Minibinder mutants against a bacterial isomerase

The target is bacterial 1-(5-phosphoribosyl)-5-[(5-phosphoribosylamino)methylideneamino] imidazole-4-carboxamide isomerase, an enzyme of histidine biosynthesis. The site is a mostly helical surface near its C-terminus.

Target sequence: MDVIPAIDLLGGQCVRLFQGDYDQAEVYGKDPVGMALRWAEAGAQRLHLVDLDGAKEGSPVNAEAIATIAQRLSIPVQVGGGLRDRDTVARLLDSGVERAILGTVAVERPALVEALAGEFPGQIAVGIDARSGKVATRGWLEDSGLTAVALAQQMADLGACALICTDIGRDGTLQGPNLEELRAIAAAVSIPVIASGGVGSLTDLLSLLPLEAQGVSGVIVGKALYTGAVDLQEALRAIGSGRWQDVAVDDSSRLA

The starting binder, 63 residues long: SYRFTEEELEAGFGDPDRLRDFLRRLRRARREGAEIESDSADFDAAAFLGAFNVDAFLDYLDR

Structure prediction before any mutation:
């Protein structure tokens, strides 16, 4: 399973928000390029960036830092925040970003998802933010009537290459991932599902491994990496590309 | 053979001692060449054991 470090950008700084609350931002660094390089050097195989200035204002504002990260890292970089039209997405991908992540615009303008996925195959992902299985968009739309599963199916049918599934109630809490919701989403689609929100320990990461075969191929880890509740190299050894223990390559060693 | 349930694994996530005991039993069974089975048709126990480093998790739990 891919362990994906997150960097949230607010005012050019590396931050984490508590449950999406911009008034509860914690600053974890002033050099996002340096932080991205440290995660890549620690063995991360993908990096997740969120432009919180762009997401708040509805347009990207950290484009120079993001482009520098994407160009200097040898690992793929994915970016969300403020991506709401074709030209903004095209510039981001041209700068070296591997995947653009569409959020609110995917719910409001699904035809744009289809158009972008057709023009940029394999490079358009969709972020699904939900609480209690119901999609949340701008503000608190608990009664949207749209389930996370229904949105997941729609986005996969429109050509999204992956889904970033965030449980809003667990994001920044370290309370563990929402396994039931992830299982339901992964069962409903054939594209990769990436878990986000609530990871606070290696035990939480282990809880996701049974879902890997069902299509949960990655997990985004934010706050837990910055607090030290999860050590990235230890996580990568345990569940990542180096997770293979001394497994006998000769199945005959399973003799009764 | 060694059999376990997805519920046993999930129940262990909230209790480090149960998880440690479960992981030690899995490691022993693998080292003895036992066939590892799950009670669910949707859960591949061999793929699950190949999906994580049991020793790394036991090292973490023993800190």
């Amino acid at each position: 399973m891919d362990v994906i470090p997150a960097i949230d950008l607010l005012g050019g700084q590396c931050v984490r928000l508590f449950q999406g609350d911009y008034d509860q931002a914690e600053v974890y660094g002033k050099d996002p390029v340096g932080m991205a390089l440290r995660w890549a050097e620690a063995g991360a195989q993908r990096l997740h960036l969120v432009d919180l200035d762009g997401a708040k204002e509805g347009s990207p504002v950290n484009a120079e830092a993001i482009a520098t990260i994407a160009q200097r890292l040898s690992i793929p970089v994915q970016v969300g925040g403020g991506l709401r039209d074709r030209d903004t997405v095209a510039r981001l991908l041209d700068s070296g970003v591997e995947r653009a992540i569409l959020g609110t615009v995917a719910v409001e303008r699904p035809a744009l998802v289809e158009a972008l996925a057709g023009e940029f195959p394999g490079q358009i992902a969709v972020g699904i933010d939900a609480r209690s299985g119901k999609v949340a968009t701008r503000g608190w739309l608990e009664d949207s009537g749209l389930t996370a599963v229904a949105l997941a199916q729609q986005m996969a049918d429109l050509g999204a290459c992956a889904l970033i599934c965030t449980d809003i109630g667990r994001d920044g809490t370290l309370q563990g991932p929402n396994l039931e919701e992830l299982r339901a989403i992964a069962a409903a689609v054939s594209i990769p599902v990436i878990a986000s929100g609530g990871v606070g320990s290696l035990t939480d990461l282990l809880s996701l491994l049974p879902l890997e075969a069902q299509g949960v191929s990655g997990v985004i880890v934010g706050k837990a990496l910055y607090t030290g509740a999860v050590d990235l190299q230890e996580a990568l050894r345990a569940i990542g590309s180096g997770r293979w223990q001394d497994v006998a390559v000769d199945d005959s060693s399973r003799l009764a | 053979s060694y059999r376990f349930t997805e519920e046993e694994l999930e129940a262990g996530f909230g209790d480090p001692d149960r998880l440690r005991d479960f992981l030690r039993r899995l490691r022993r069974a693998r080292r003895e060449g036992a066939e590892i089975e799950s009670d669910s048709a949707d859960f591949d126990a061999a793929a699950f054991l190949g999906a994580f480093n049991v020793d790394a998790f036991l090292d973490y739990l023993d800190r």

Target residues L202, L206, L209, P210, A238 and I239 form a hydrophobic patch, bordered by polar T203 and S207 and charged R183, E234 and R237. All structures and outcomes here come from comparing computer predictions, and none was measured. Each mutant is built on the best design so far, called the reference, and judged against it.

1. Q: Is R30Y/F57N likely to improve, impair or maintain binding? A: It likely impairs it. Binder F57, in helix 4, rests against target L202, L206, A238 and I239, while R30 in helix 2 only grazes target V247. The mutant cannot be placed reliably. Losing a large hydrophobic ring is a plausible cause, though the two mutations are not separated.

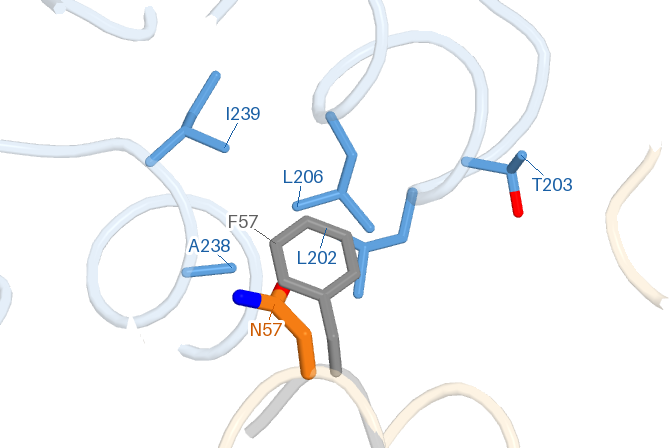
F57N near target L202, L206, A238 and I239, with the old side chain gray, the new one orange and target residues blue. Only one of the repeated predictions is pictured each time, with dashes for its possible hydrogen bonds; the text counts only contacts that most of the models share.

2. Q: Should I prioritize F13S/G50F when choosing binders to make? A: No, predicted binding falls. Binder F13, in helix 1, covers target T203, L206 and S207, and G50 in helix 3 brushes target R243 and W244. The new pose is uncertain, but serine may cover too little, or phenylalanine may crowd the glycine's position.

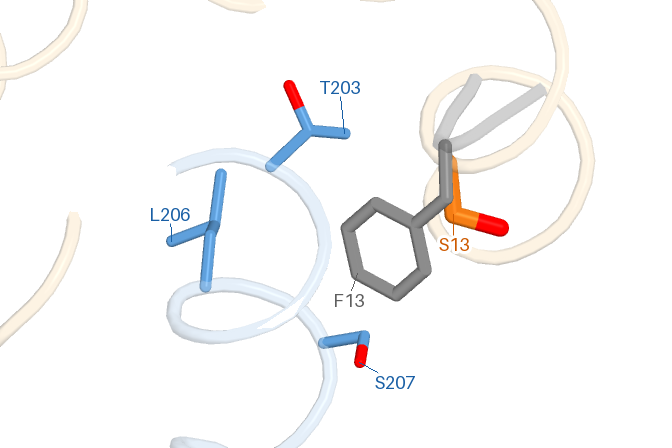
F13S overlaid on the reference pose, beside target T203, L206 and S207.

3. Q: Verdict on F13T/R30S? A: Predicted to be detrimental. Again no dependable pose emerges. Since binder R30 hardly meets the target, suspicion falls on replacing the F13 ring with small, polar threonine, although either mutation could contribute.

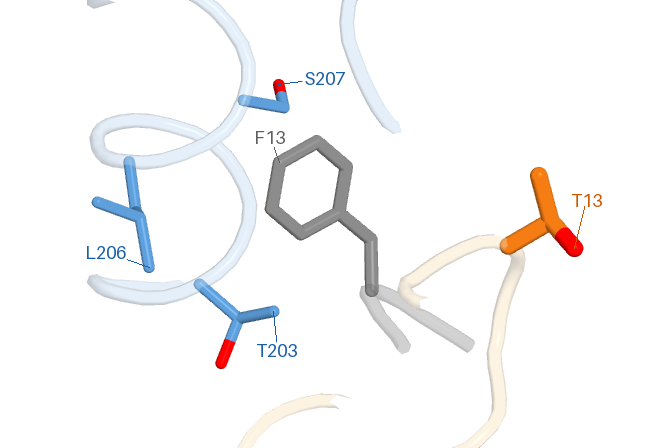
F13T overlaid on the reference pose, beside target T203, L206 and S207.

4. Q: Does F52N give the target a stronger partner than the reference? A: No, a weaker one is predicted. Binder F52 reaches from a loop onto target L206 and L209. Where asparagine would sit is unclear, but its amide is probably a poor match for two leucines.

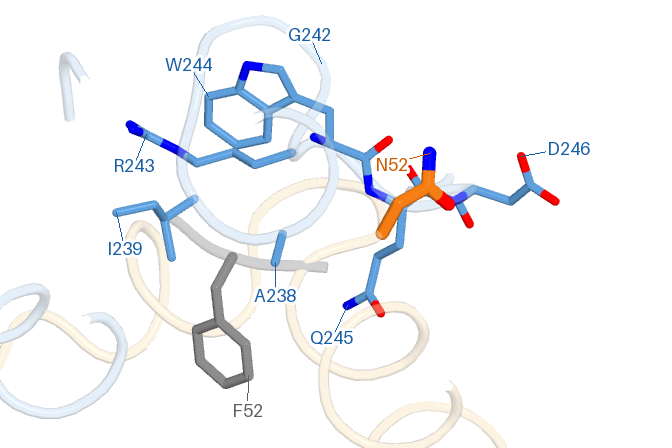
F52N overlaid on the reference pose, with target A238, I239, R243 and W244.

5. Q: Is D55L/R63K predicted to be the better binder? A: No, it is predicted to be comparable. Binder D55, in helix 4, skims target R237, and the terminal R63 forms a salt bridge with target E234. Lysine keeps the positive charge, but the model is too uncertain to show whether the bridge survives.

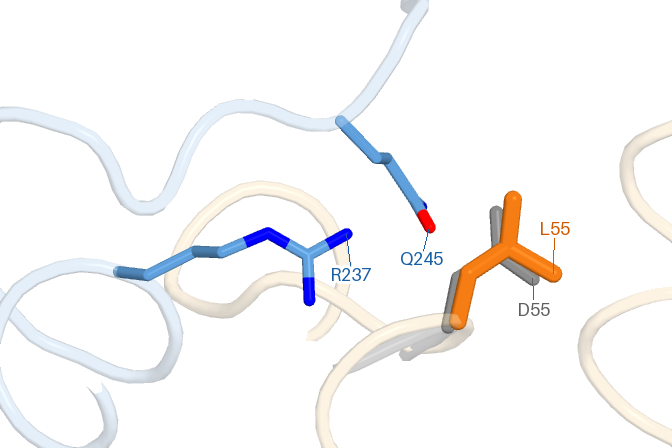
D55L overlaid on the reference pose, near target R237 and Q245.

6. Q: What is A56V expected to do to binding? A: It likely improves it greatly, and this mutant becomes the reference. In binder helix 4, valine contacts target R237 and A238 just as alanine does, but the overall pose shifts. Its two extra methyl groups may fill the space better and help seat the binder.

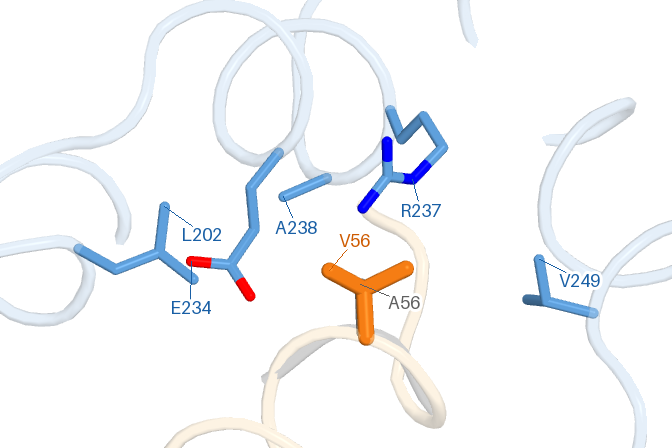
A56V with the old binder overlaid on the new pose, near target L202, E234, R237 and A238.

7. Q: Does F48L deserve priority? A: No, modelled binding falls. Binder F48, in helix 3, spans target L206, L209 and P210, whereas leucine misses L206. The shorter reach seems costly here, even though binder E6 gains a salt bridge to target R183 and the A51 backbone a hydrogen bond to target R243.

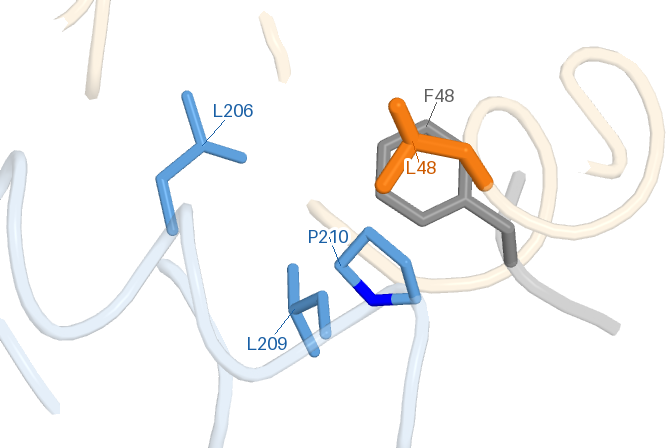
F48L beside target L206, L209 and P210.

8. Q: What is the verdict on F13L/L58F? A: Neutral, by prediction. Binder L13 keeps target S207 but gives up L206, and position 58 in helix 4 makes no lasting contact either way. Elsewhere, binder E6 pairs with target R183, and N53 gains packing and a hydrogen bond with target R243, which may offset the loss.

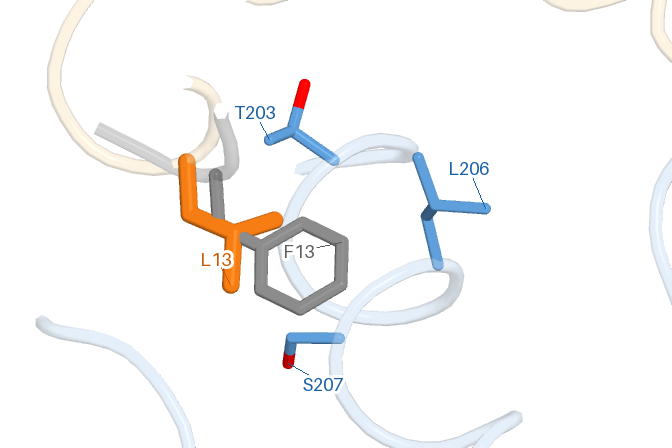
F13L beside target T203, L206 and S207.

9. Q: Would F13I/R30E make a stronger partner? A: Yes, it is predicted to, and both mutations carry forward. Binder I13 trades target L206 for T203 and keeps S207, while position 30 stays out of steady contact. The bridge from binder E6 to target R183 appears, and A51 swaps packing on target L209 for a backbone hydrogen bond to R243. Isoleucine may suit this edge of the patch, but the credit cannot be divided.

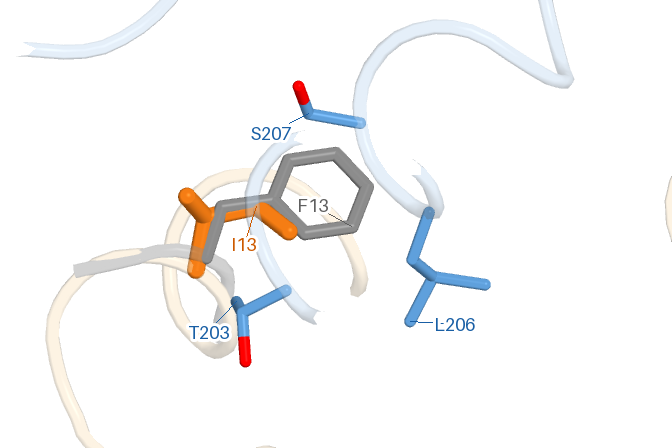
F13I beside target T203, L206 and S207.

10. Q: Is G50K predicted to bind better? A: No, about equally. The backbone of binder G50 hydrogen-bonds to target R243 in the reference, whereas K50 only brushes that residue. The bond apparently contributes little.

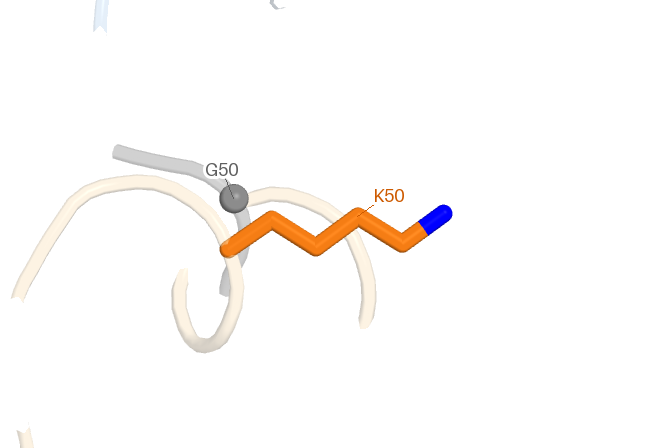
G50K, with no target residue near enough to draw.

11. Q: Should I13S/F48Y improve, impair or maintain binding? A: It likely impairs it severely. Binder S13 lets go of target T203 and S207. Y48 keeps the ring's contacts and hydrogen-bonds to the backbone of target L206, and binder Y60 picks up target T203. Lost packing at 13, the cost of burying a hydroxyl at 48, or both may outweigh these gains.

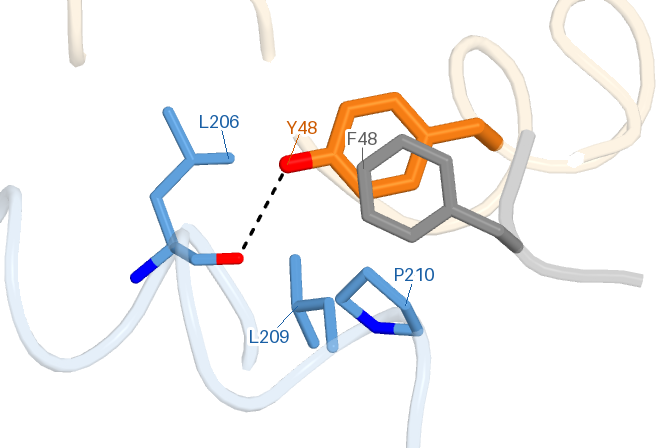
F48Y beside target L206, L209 and P210.

12. Q: Should F52H move up the list of binders to make? A: No, predicted binding falls sharply. Binder H52 no longer holds target L206 and L209, and A51 loses its hydrogen bond to target R243. New contacts, from binder E10 to target R183 and F57 to target L209, do not compensate. As with asparagine, polarity is the likely problem.

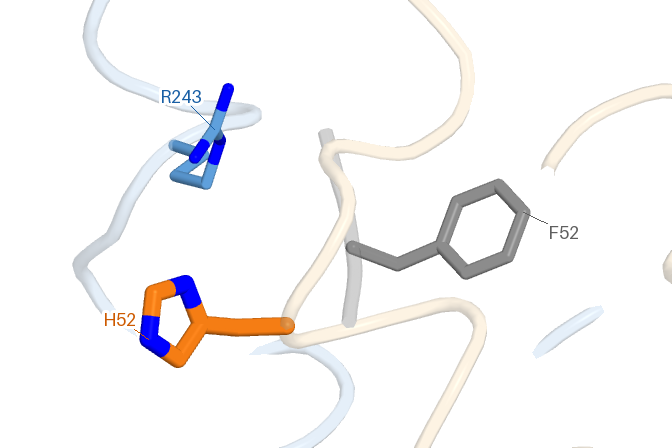
F52H with the old binder overlaid on the new pose, near target R243.

13. Q: Verdict on L19F/A51Y? A: Strongly detrimental in the prediction. Binder L19, in helix 2, lies against target T203 and L206, and A51 bonds through its backbone to target R243. Two bulky rings may not fit, but without a trustworthy pose that remains a guess.

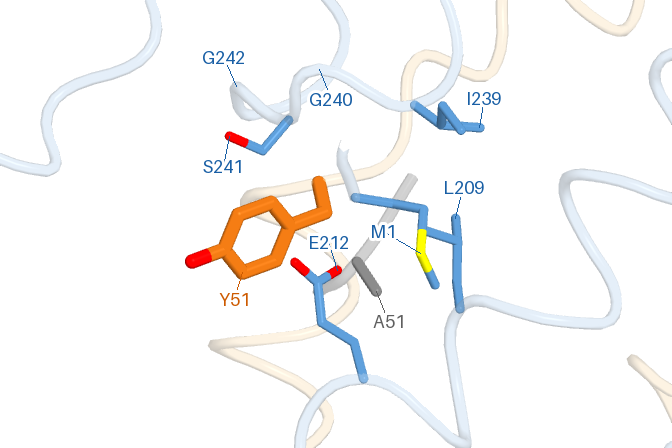
A51Y near target L209, E212 and I239.

14. Q: Could E30L/R63Y offer the target a stronger partner? A: No, a far weaker one is expected. Binder Y63 loses the salt bridge to target E234. Meanwhile, binder L30 and the backbones of L49 and F52 engage target Q245, and A51 regains target L209. Removing two charges may matter, but the contacts do not readily explain so large a drop.

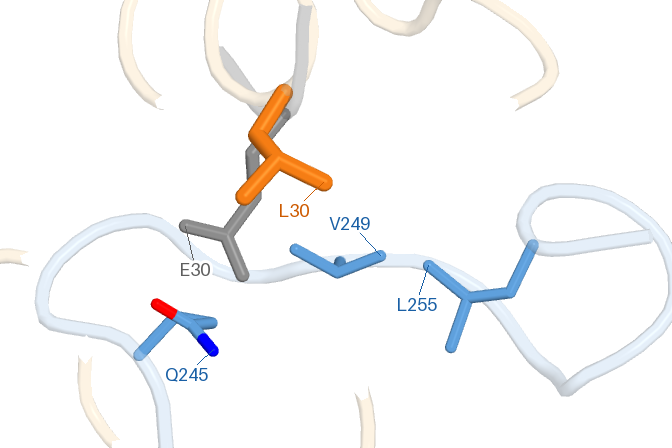
E30L with the old binder overlaid on the new pose, near target Q245, V249 and L255.

15. Q: Is I13L/F52M predicted to be the better binder? A: Yes, predicted far better, and it becomes the reference. Binder L13 keeps target S207 but leaves T203, M52 takes over the ring's contacts with target L206 and L209, and A51 loses its bond to target R243. Flexible, nonpolar methionine may fit the leucines more closely, but the contacts do not account for the gain, and neither mutation is tested alone.

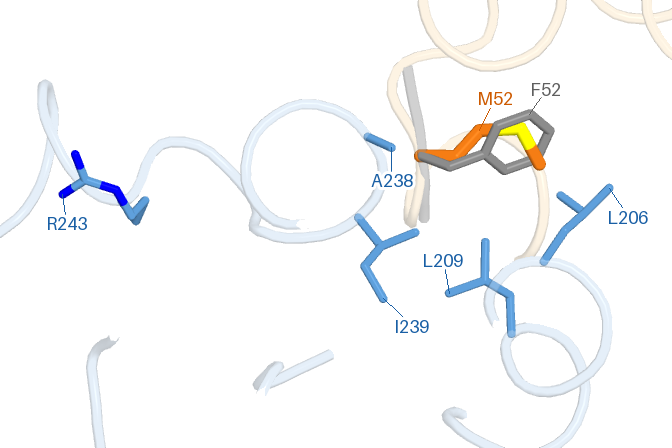
F52M near target L206, L209, A238 and I239.

16. Q: How is L19P/L23G likely to affect binding? A: It likely impairs it badly. Both positions lie in binder helix 2, where L19 presses on target L206 and L23 just reaches it. No reliable pose results. Proline and glycine both tend to destabilize helices, so the fold may suffer along with the packing.

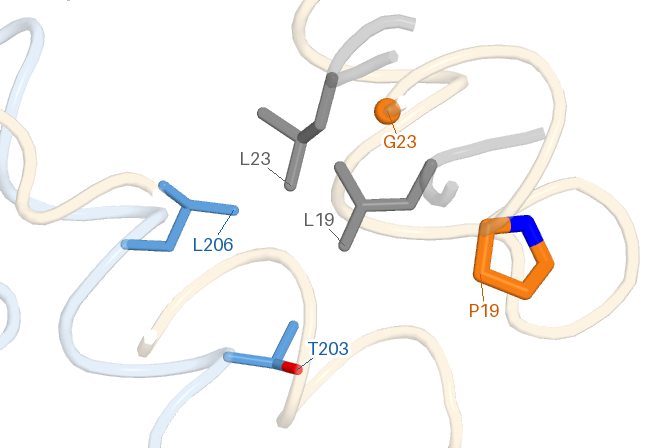
L19P/L23G overlaid on the reference pose, near target T203 and L206.

17. Q: Should I prioritize R63H? A: There is no particular reason to, as predicted binding is essentially unchanged. Binder H63 drops the salt bridge to target E234 and finds no steady replacement. The bridge looks dispensable here, which suggests that its loss alone does not explain E30L/R63Y.

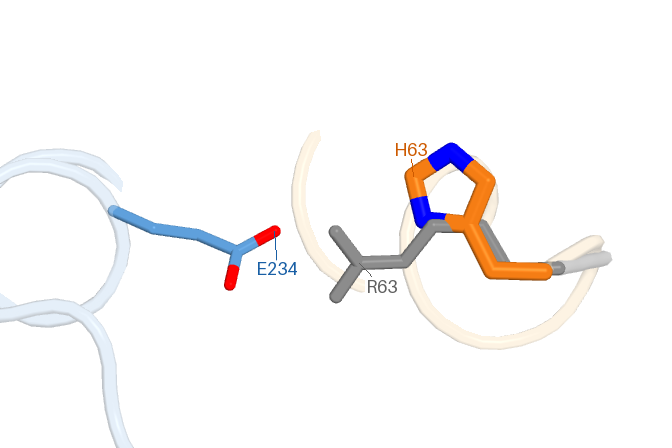
R63H near target E234.

18. Q: What is the verdict on G12A/F48L? A: Computed to be neutral. Position 12, in binder helix 1, has no stable target contact before or after. Binder L48 and M52 both lose target L206, but L23 now packs against it, F57 reaches target L209, and N53 hydrogen-bonds to the backbone of target R243. This repacking may be why F48L is tolerated here, unlike in mutant 7.

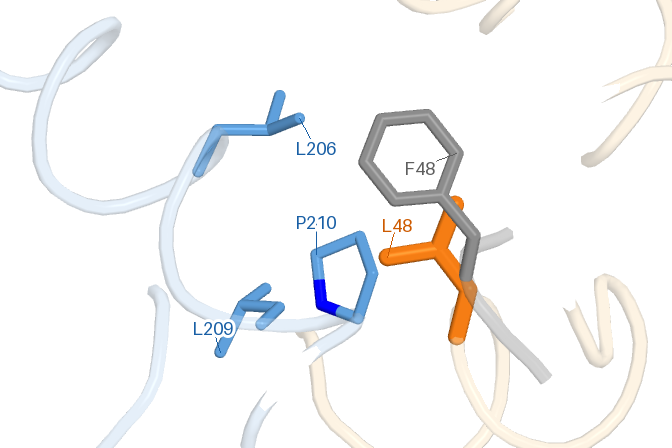
F48L beside target L206, L209 and P210.

The best design overall is mutant 15, which differs from the start by F13L/R30E/F52M/A56V. It is predicted to bind far better than the start, with a confidently modelled interface.

Its sequence: SYRFTEEELEAGLGDPDRLRDFLRRLRRAEREGAEIESDSADFDAAAFLGAMNVDVFLDYLDR

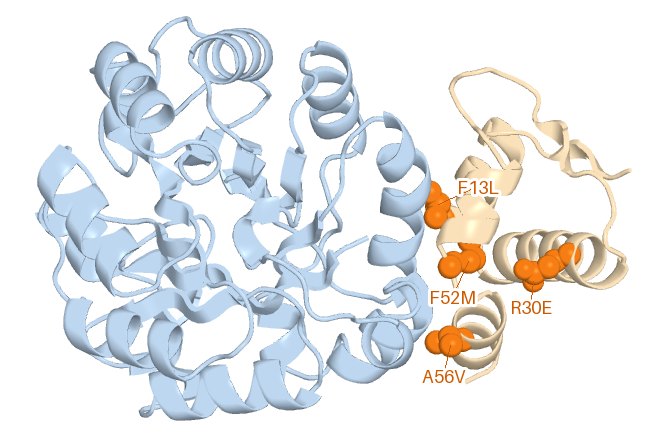
The final complex, with the target pale blue, the binder pale orange and the side chains of F13L/R30E/F52M/A56V as orange spheres.

What does this target want? The predictions favor nonpolar coverage of its hydrophobic patch. Binder F57 spans target L202, L206, A238 and I239, while F48 and M52 share target L206 and L209. Around them, binder L19, F43 and Y60 meet target L206, P210 and L202, respectively. Valine at binder position 56 is the one improvement traced to a single mutation. The favored designs also carry leucine or isoleucine at 13, glutamate at 30 and, in the best, methionine at 52, though each arrives with another mutation. Phenylalanine is the safer choice at 48, where leucine depends on context.

Polar contacts line the rim: binder E6 and R63 form salt bridges with target R183 and E234, and binder D42 and N53 make backbone hydrogen bonds with target Q214 and A238. Added polar contacts do not reliably make up for lost packing. The predictions argue most clearly against polar residues at binder position 52. On the evidence of paired mutations, they also disfavor small polar residues at 13 and 57, bulky rings at 19 and 51, and helix breakers in helix 2.